# Editing a minibinder against a MaoC-like protein

An arginine stands out from a β-strand of the target, offering a charged tip for hydrogen bonds and a long stem to pack against. The target is a MaoC-like domain-containing protein from unclassified Candidatus Rokubacteria, and its partner here is a 71-residue minibinder.

Target sequence: MPRYYFEDFKVGDAWVFGTWSLSKEEMLAFAREHDPQPIHADEAAAARTPFGGVIASGWQTTLRCIRMFVDGLMAETAGLASPGLDELRWHKPVRAGEVISARAEVIEVGESRSRPDRGRVHFLISGVDAGGEPVMSAKGFFFVARRPPAQP

Starting binder: GVVDMTAEEIIAKQSEQERKEVKKELKKSDDKANVVATFIALLITRNGMKGKGIKVTPDDAEKIIEALEAL

The predicted pose of the binder on its target:
Amino acid sequence: MPRYYFEDFKVGDAWVFGTWSLSKEEMLAFAREHDPQPIHADEAAAARTPFGGVIASGWQTTLRCIRMFVDGLMAETAGLASPGLDELRWHKPVRAGEVISARAEVIEVGESRSRPDRGRVHFLISGVDAGGEPVMSAKGFFFVARRPPAQP
Amino acid sequence: GVVDMTAEEIIAKQSEQERKEVKKELKKSDDKANVVATFIALLITRNGMKGKGIKVTPDDAEKIIEALEAL
């Protein structure tokens, strides 16, 4: 049974999920399969850019943060799906070995007039570097079931 | 999943050296809540709590900051 239902989320609620990092090998493998821009997939080409070396695909940084959000919160939440993200930003490059913290915050809660068995929870999901600067942020609504009525 | 921890429980998991480092970062920062969140993220990873989330209310963050600044 889920631990969290719609009524359990309030604006300002926040979670910290720990840290992640990427090896160069992980970055290259992901980029070559999913996002083979030279700055992500080709060390020699990336070295000739102002970046001075490969940087992680933004998609990979996003998936790292989303996985931790799922494992740390949504796997215990009565989730009914998400219609997607209304915002995704890649604020800074992420390099091999950088330690990034994953977090989430509730920025809005809303009723569903057409589906009274659920509400909408708007999360800001973030990856933050050691200096406190966001490297990745995403905003998205998740539909969350209301708590079932108590049994007589 | 989510782990419910009080400010006291979070502080109790940190080492003496970690406390000193967090206090140093708190003195430097205009965004003290961000420093606390970063510290908690490191605790989760270091203590083998992978796949866990720690809920941090604004009230809990303030209590942690106050407790650390008092030490």

That arginine is Arg103, and at the start it hydrogen-bonds to Asn34 and Thr38 on the binder's third helix. The helix continues across target residues Val16 to Thr19, while a short binder strand pairs with the backbone of target Ala14 and Val16. The binder's N-terminal loop lies near target Arg3.

All structures and effects on binding described here are computed, not measured. Each design makes one edit to the reference, the best binder so far.

## Gly53→Trp

The first edit is Gly53→Trp, and predicted binding worsens sharply. Gly53 sits in the loop before the binder's strand, only grazing target Val16, Phe17 and Gly72. With tryptophan there, the binder cannot be placed reliably. The loop may need glycine's small size or unusual backbone freedom.

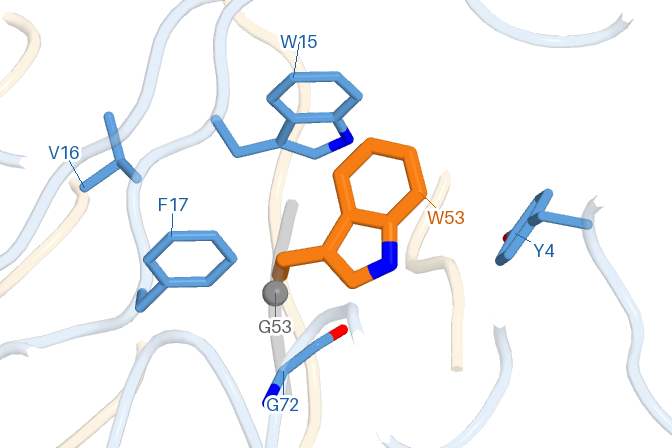
Gly53→Trp, with the old side chain in gray, the new one in orange, and target residues including Val16, Phe17 and Gly72 in blue. These views use one predicted model apiece and draw its polar contacts as dashes; the text goes by what most predictions agree on, which may be fewer bonds.

## Ala37→Lys

Ala37→Lys, placed in the reference, shifts predicted binding strongly for the better. On the third helix, alanine hardly reaches target Val16 and Arg103, whereas lysine packs against both. Its long hydrocarbon stem probably fills enough space to outweigh the like charges. Hydrogen bonds also appear from the backbones of binder Val2 and Asn34 to target Gly72 and Arg103, respectively. This design becomes the reference.

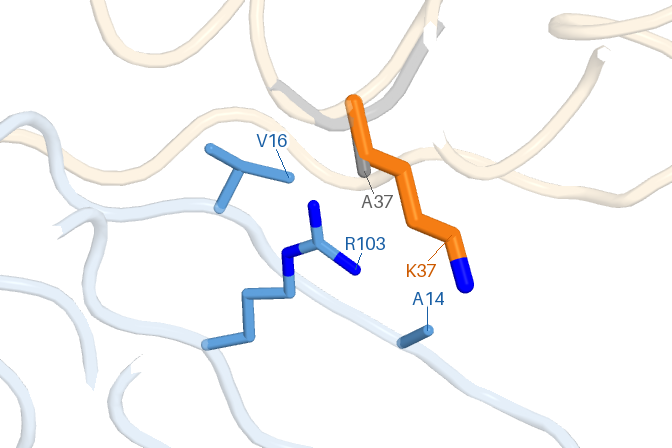
Ala37→Lys beside target Ala14, Val16 and Arg103.

## Lys55→Thr

Carrying Lys55→Thr, the binder is predicted to bind far worse than the reference. Lys55, on the binder's strand, lies against target Asp13 and Trp15 and forms a salt bridge with the aspartate. The edited binder has no dependable pose. Threonine generally suits strands, but it likely lacks the reach and charge needed here.

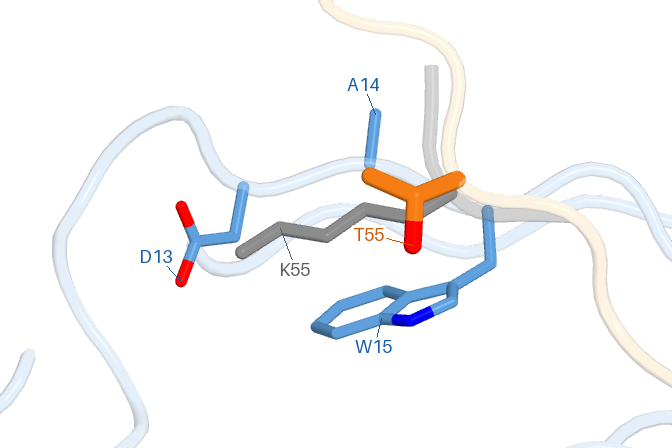
Lys55→Thr with target Asp13, Ala14 and Trp15.

## Val56→Trp

The edit here is Val56→Trp, and modelled binding falls steeply. Val56 helps pair the binder's strand with the target through a backbone hydrogen bond to Ala14. Tryptophan could in principle make the same bond, yet no convincing complex emerges, suggesting that its bulk disturbs the pairing or the binder's own fold.

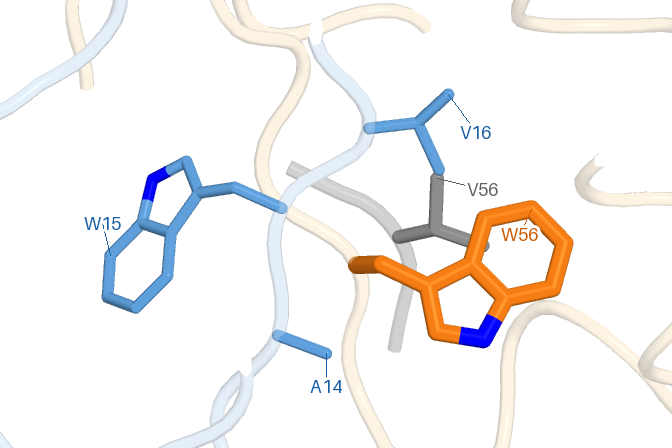
Val56→Trp near target Ala14, Trp15 and Val16.

## Ala41→Gln

Putting Ala41→Gln into the reference weakens predicted binding. Ala41, on the third helix, rests on target Gly18 and Ser101. Glutamine touches more of the target, packing against Val16, Phe17 and Ser101 and hydrogen-bonding to Arg103 and the backbones of Phe17 and Ala102.

However, binder Asn34 loses hydrogen bonds to target Arg103 and Gly132, and binder Lys37 ends up near the arginine's positive charge. The larger side chain seems to gain its contacts at its neighbours' expense.

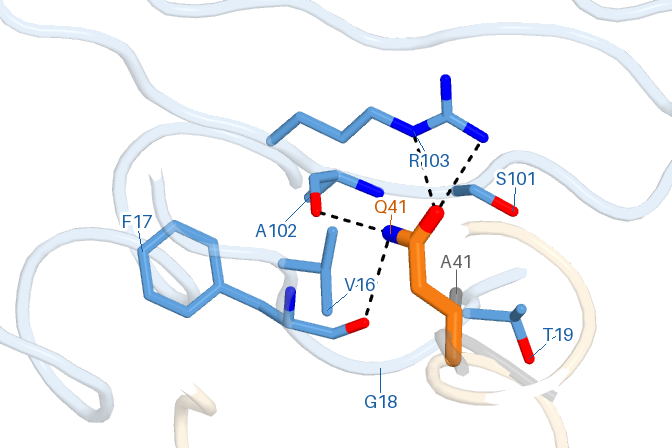
Ala41→Gln among target Val16, Phe17, Gly18, Ser101, Ala102 and Arg103.

## Lys55→Glu

With Lys55→Glu, the binder is severely impaired in predicted binding. The edit replaces the strand's salt-bridging lysine with an acid, which would be expected to repel target Asp13, and no trustworthy pose results. Together with the threonine design, this points to a need for a long, positive side chain.

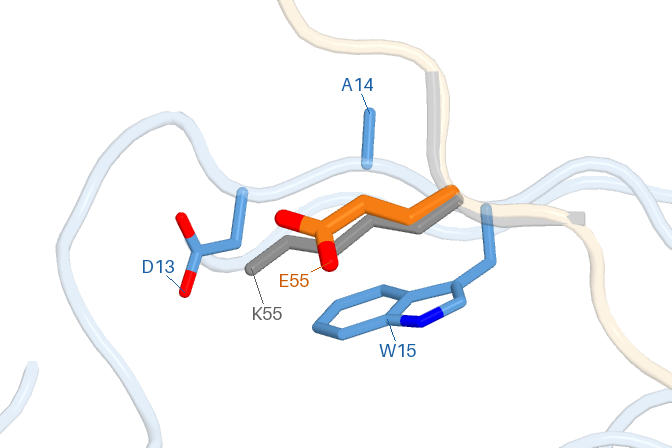
Lys55→Glu with target Asp13, Ala14 and Trp15.

## Asp4→Ile

For Asp4→Ile, the computed result is much weaker binding. Asp4, in the binder's N-terminal loop, forms a salt bridge with target Arg3, while isoleucine finds no lasting contact. The hydrogen bonds that arrived with Lys37 also disappear. The charge pair plausibly helps tether this end of the binder.

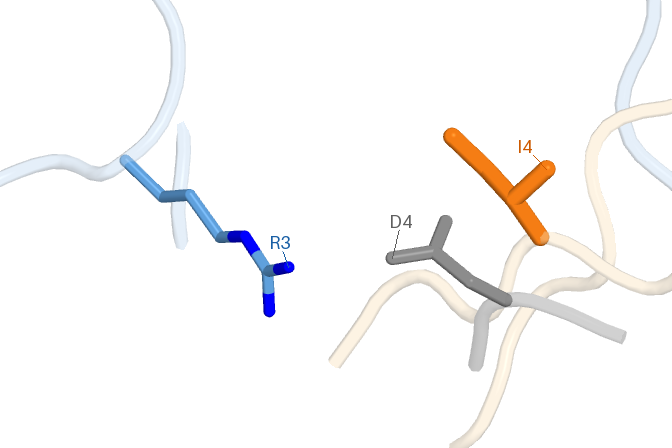
Asp4→Ile next to target Arg3.

## Thr38→Tyr

Thr38→Tyr, introduced into the reference, shifts predicted binding favorably. This third-helix position gives up its hydrogen bond to target Arg103. In exchange, tyrosine lies against target Ser101, Val128, Asp129 and Ala130 and hydrogen-bonds to the backbone of Val99, a broader footprint that may explain the gain.

Contacts shift elsewhere too. Binder Lys50 settles against target Trp20 and Met68, and binder Gly51 makes a backbone hydrogen bond with target Phe17, while the binder's first two residues lose contacts with target Asp71, Arg3 and Tyr4. The reference now carries Ala37→Lys + Thr38→Tyr.

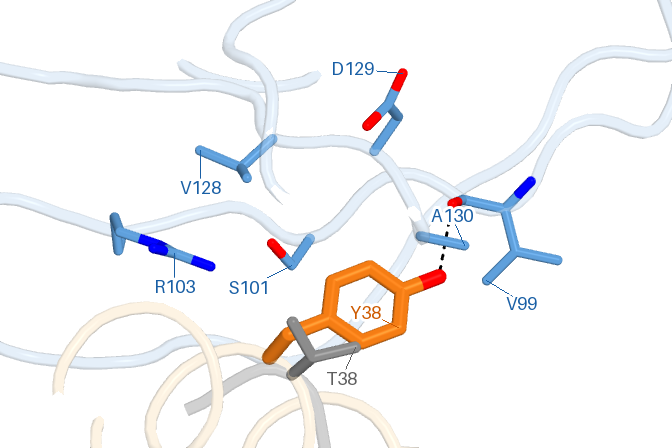
Thr38→Tyr among target Val99, Ser101, Arg103, Val128, Asp129 and Ala130.

## Lys52→Glu

Bearing Lys52→Glu, the binder falls far below the reference in predicted binding. Either residue at this loop position only brushes target Val16, Phe17 and Gly72, so direct contacts do not explain the drop. Nearby, binder Lys50 leaves target Trp20 and binder Gly51 loses its backbone bonds to target Phe17 and Gly72. A negative charge may unsettle the loop.

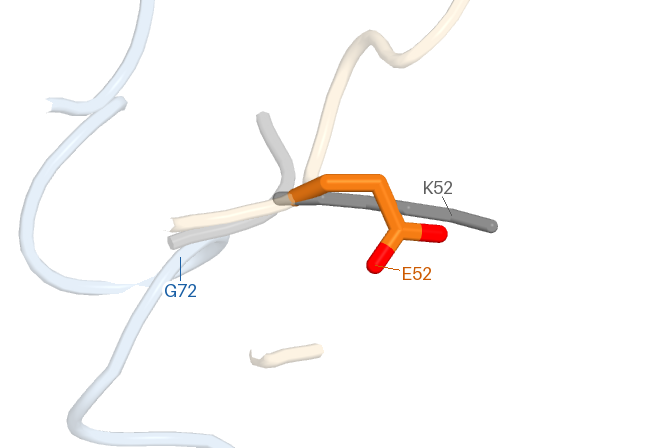
Lys52→Glu near target Gly72.

## Leu42→Lys

Next comes Leu42→Lys, and predicted binding worsens greatly. On the third helix, leucine lightly touches target Thr19 and Val99, and lysine keeps only the touch on Thr19. That difference alone explains little. Binder Asn34 also loses its bond to target Gly132 and binder Lys50 loses its packing, so the cost may be indirect.

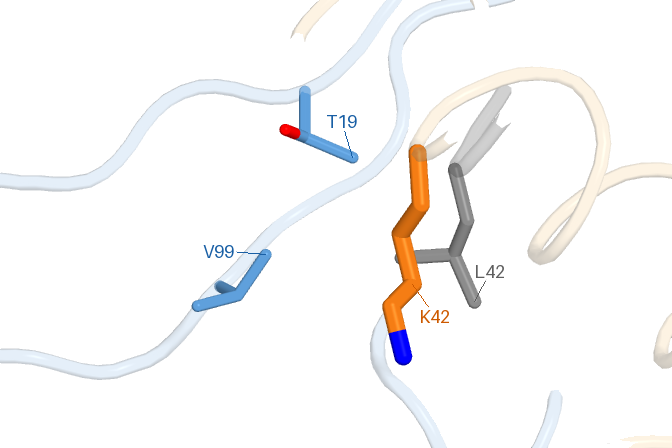
Leu42→Lys beside target Thr19 and Val99.

## Asp4→Ser

Asp4→Ser, set into the reference, moves computed binding unfavorably. The salt bridge to target Arg3 goes, and serine makes no stable contact in its place. The binder's first two residues regain their earlier contacts as Lys50 and Gly51 lose theirs with target Trp20, Met68 and Phe17. Being small and polar is apparently not enough at position 4.

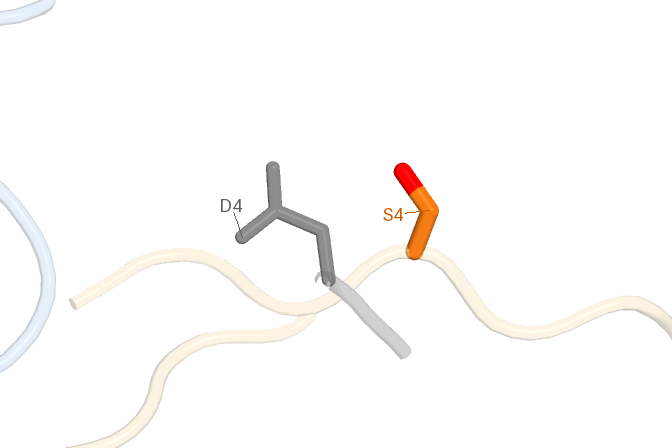
Asp4→Ser, with the old binder laid onto the new pose and no target residue close enough to draw.

## Asn34→Arg

With Asn34→Arg, the binder is expected to bind less well than the reference. From the third helix, Asn34 hydrogen-bonds to both target Arg103 and the backbone of Gly132. Arginine keeps the Gly132 bond and adds packing there, but loses Arg103. This makes chemical sense, since asparagine's side chain can accept a hydrogen bond from an arginine and another arginine's cannot.

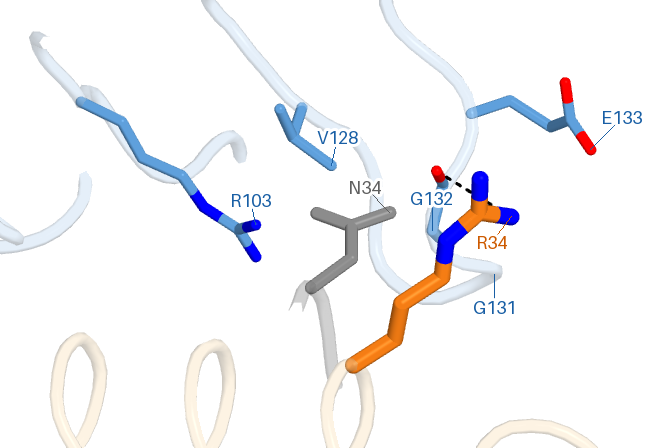
Asn34→Arg with target Arg103, Val128, Gly132 and Glu133.

## Ile44→Gly

In the case of Ile44→Gly, modelled binding drops sharply. Ile44 extends from the third helix over target Val16, Phe17 and Gly18, and glycine holds none of these contacts. Binder Ala41 also parts from target Ser101, and binder Asp4 from target Arg3. The edit likely removes a hydrophobic anchor and may loosen the helix too.

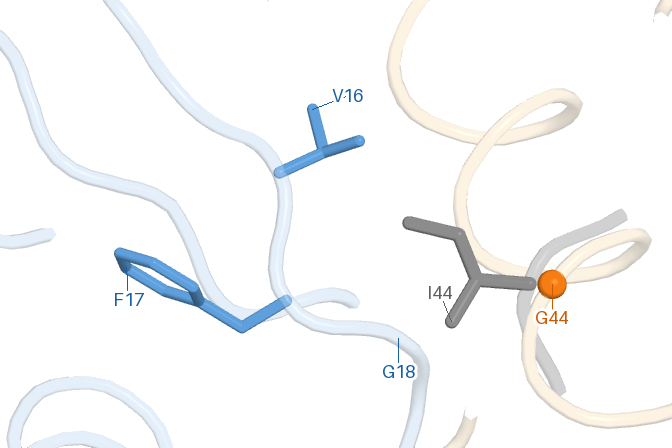
Ile44→Gly over target Val16, Phe17 and Gly18.

## Lys37→Trp

Making the Lys37→Trp edit in the reference lowers predicted binding. In the current reference, Lys37 packs against target Ala14, Val16 and Arg103. Tryptophan keeps the last two but misses Ala14, and contacts from binder Lys50 and Gly51 are lost as well. A flexible chain seems to follow this surface better than a rigid ring system.

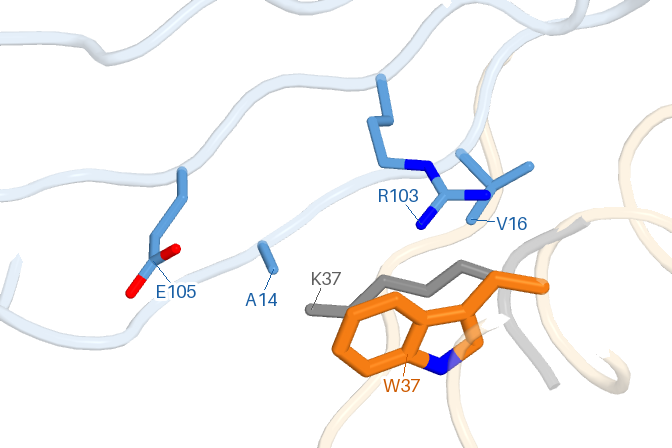
Lys37→Trp beside target Ala14, Val16, Arg103 and Glu105.

## Lys50→Thr

Carrying Lys50→Thr, the binder is about unchanged in predicted binding. The loop lysine leans on target Trp20 and Met68, whereas threonine merely skims Phe17, Thr19 and Met68. Binder Gly51 also loses its bond to target Gly72. The lysine's packing thus appears dispensable, and its loss probably does not account for the drops in other designs. The reference keeps Lys50.

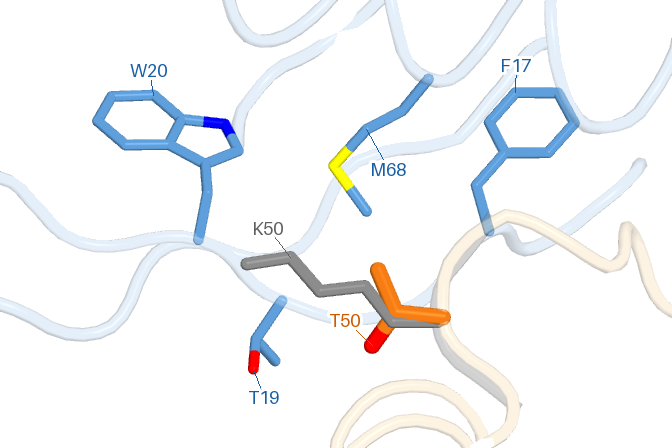
Lys50→Thr with target Phe17, Thr19, Trp20 and Met68.

## Lys52→His

This time the edit is Lys52→His, and predicted binding holds about level. Like lysine, histidine makes only glancing contact with target Val16, Phe17 and Gly72. Histidine is mostly neutral, so the glutamate result more likely reflects an added negative charge than a missing positive one. The reference stays as it is.

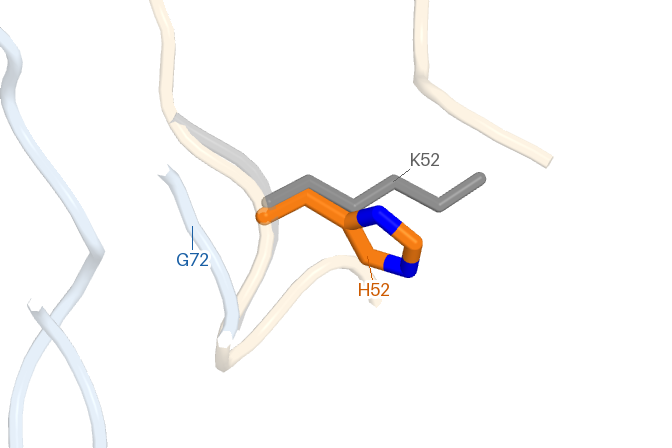
Lys52→His near target Gly72.

## Ala41→Glu

Ala41→Glu, placed in the reference, shifts modelled binding for the worse. Glutamate extends alanine's packing to target Val16 and Arg103, hydrogen-bonds to Ser101 and forms a salt bridge with Arg103. Meanwhile, binder Tyr38 loses its bond to target Val99 and its packing on Ser101, and binder Asn34 loses its bond to target Gly132. As with glutamine, a longer side chain appears to crowd its neighbours.

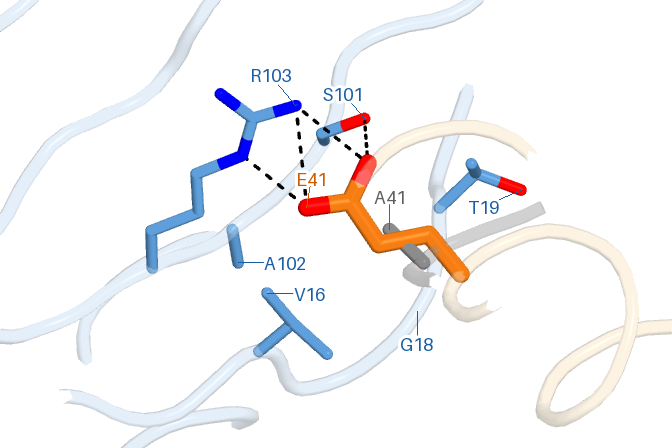
Ala41→Glu among target Val16, Gly18, Ser101 and Arg103.

## Asp4→Glu

With Asp4→Glu, the binder is weaker than the reference in predicted binding. The salt bridge to target Arg3 survives, but contacts move from the binder's Lys50 and Gly51 to its N-terminus, as they do with serine. Charge alone seems insufficient, and aspartate's shorter reach may set a better spacing.

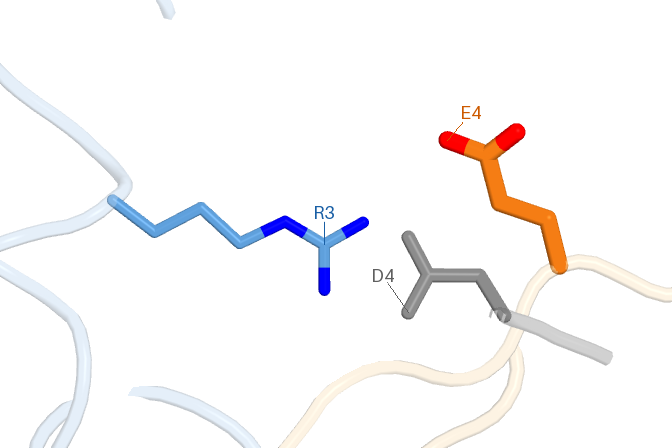
Asp4→Glu beside target Arg3, with the old binder laid onto the new pose.

## Ala37→Lys + Thr38→Tyr

The best design overall carries Ala37→Lys + Thr38→Tyr. It is predicted to bind far better than the starting binder, and its interface is modelled with confidence.

Final binder: GVVDMTAEEIIAKQSEQERKEVKKELKKSDDKANVVKYFIALLITRNGMKGKGIKVTPDDAEKIIEALEAL

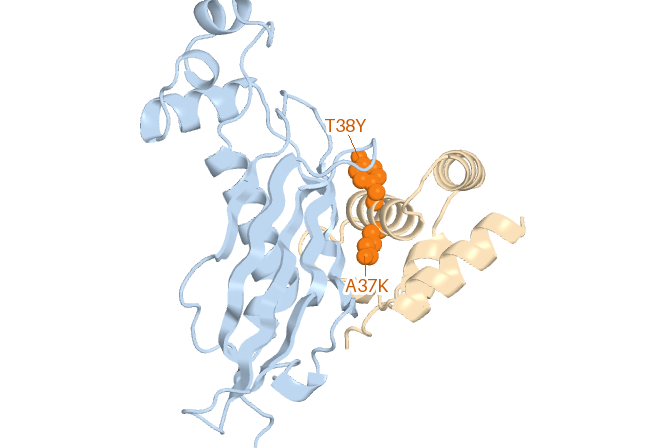
The whole final complex, with the target in pale blue, the binder in pale orange, and the side chains of binder Lys37 and Tyr38 as orange spheres.

## What this target wants from a binder

The predictions favor a helix fitted closely to the target's strands around Val16 and Arg103. On the binder, that means a hydrogen-bond acceptor such as asparagine at 34, a long, flexible lysine at 37, and a tyrosine at 38 reaching toward target Val99 and Val128. Binder position 41 does best with a small alanine, and position 44 with the hydrophobic bulk of isoleucine.

They also favor a binder strand paired with target Ala14 and Val16, along with two salt bridges: binder Lys55 to target Asp13, and binder Asp4 to target Arg3. At position 4, length appears to matter as well as charge.

The predictions argue against tryptophan at binder positions 37, 53 and 56, glutamate at 52 and 55, and lysine in place of Leu42, while tolerating threonine at 50 and histidine at 52. They also disfavor long polar side chains at 41, where new contacts come with losses along the rest of the helix.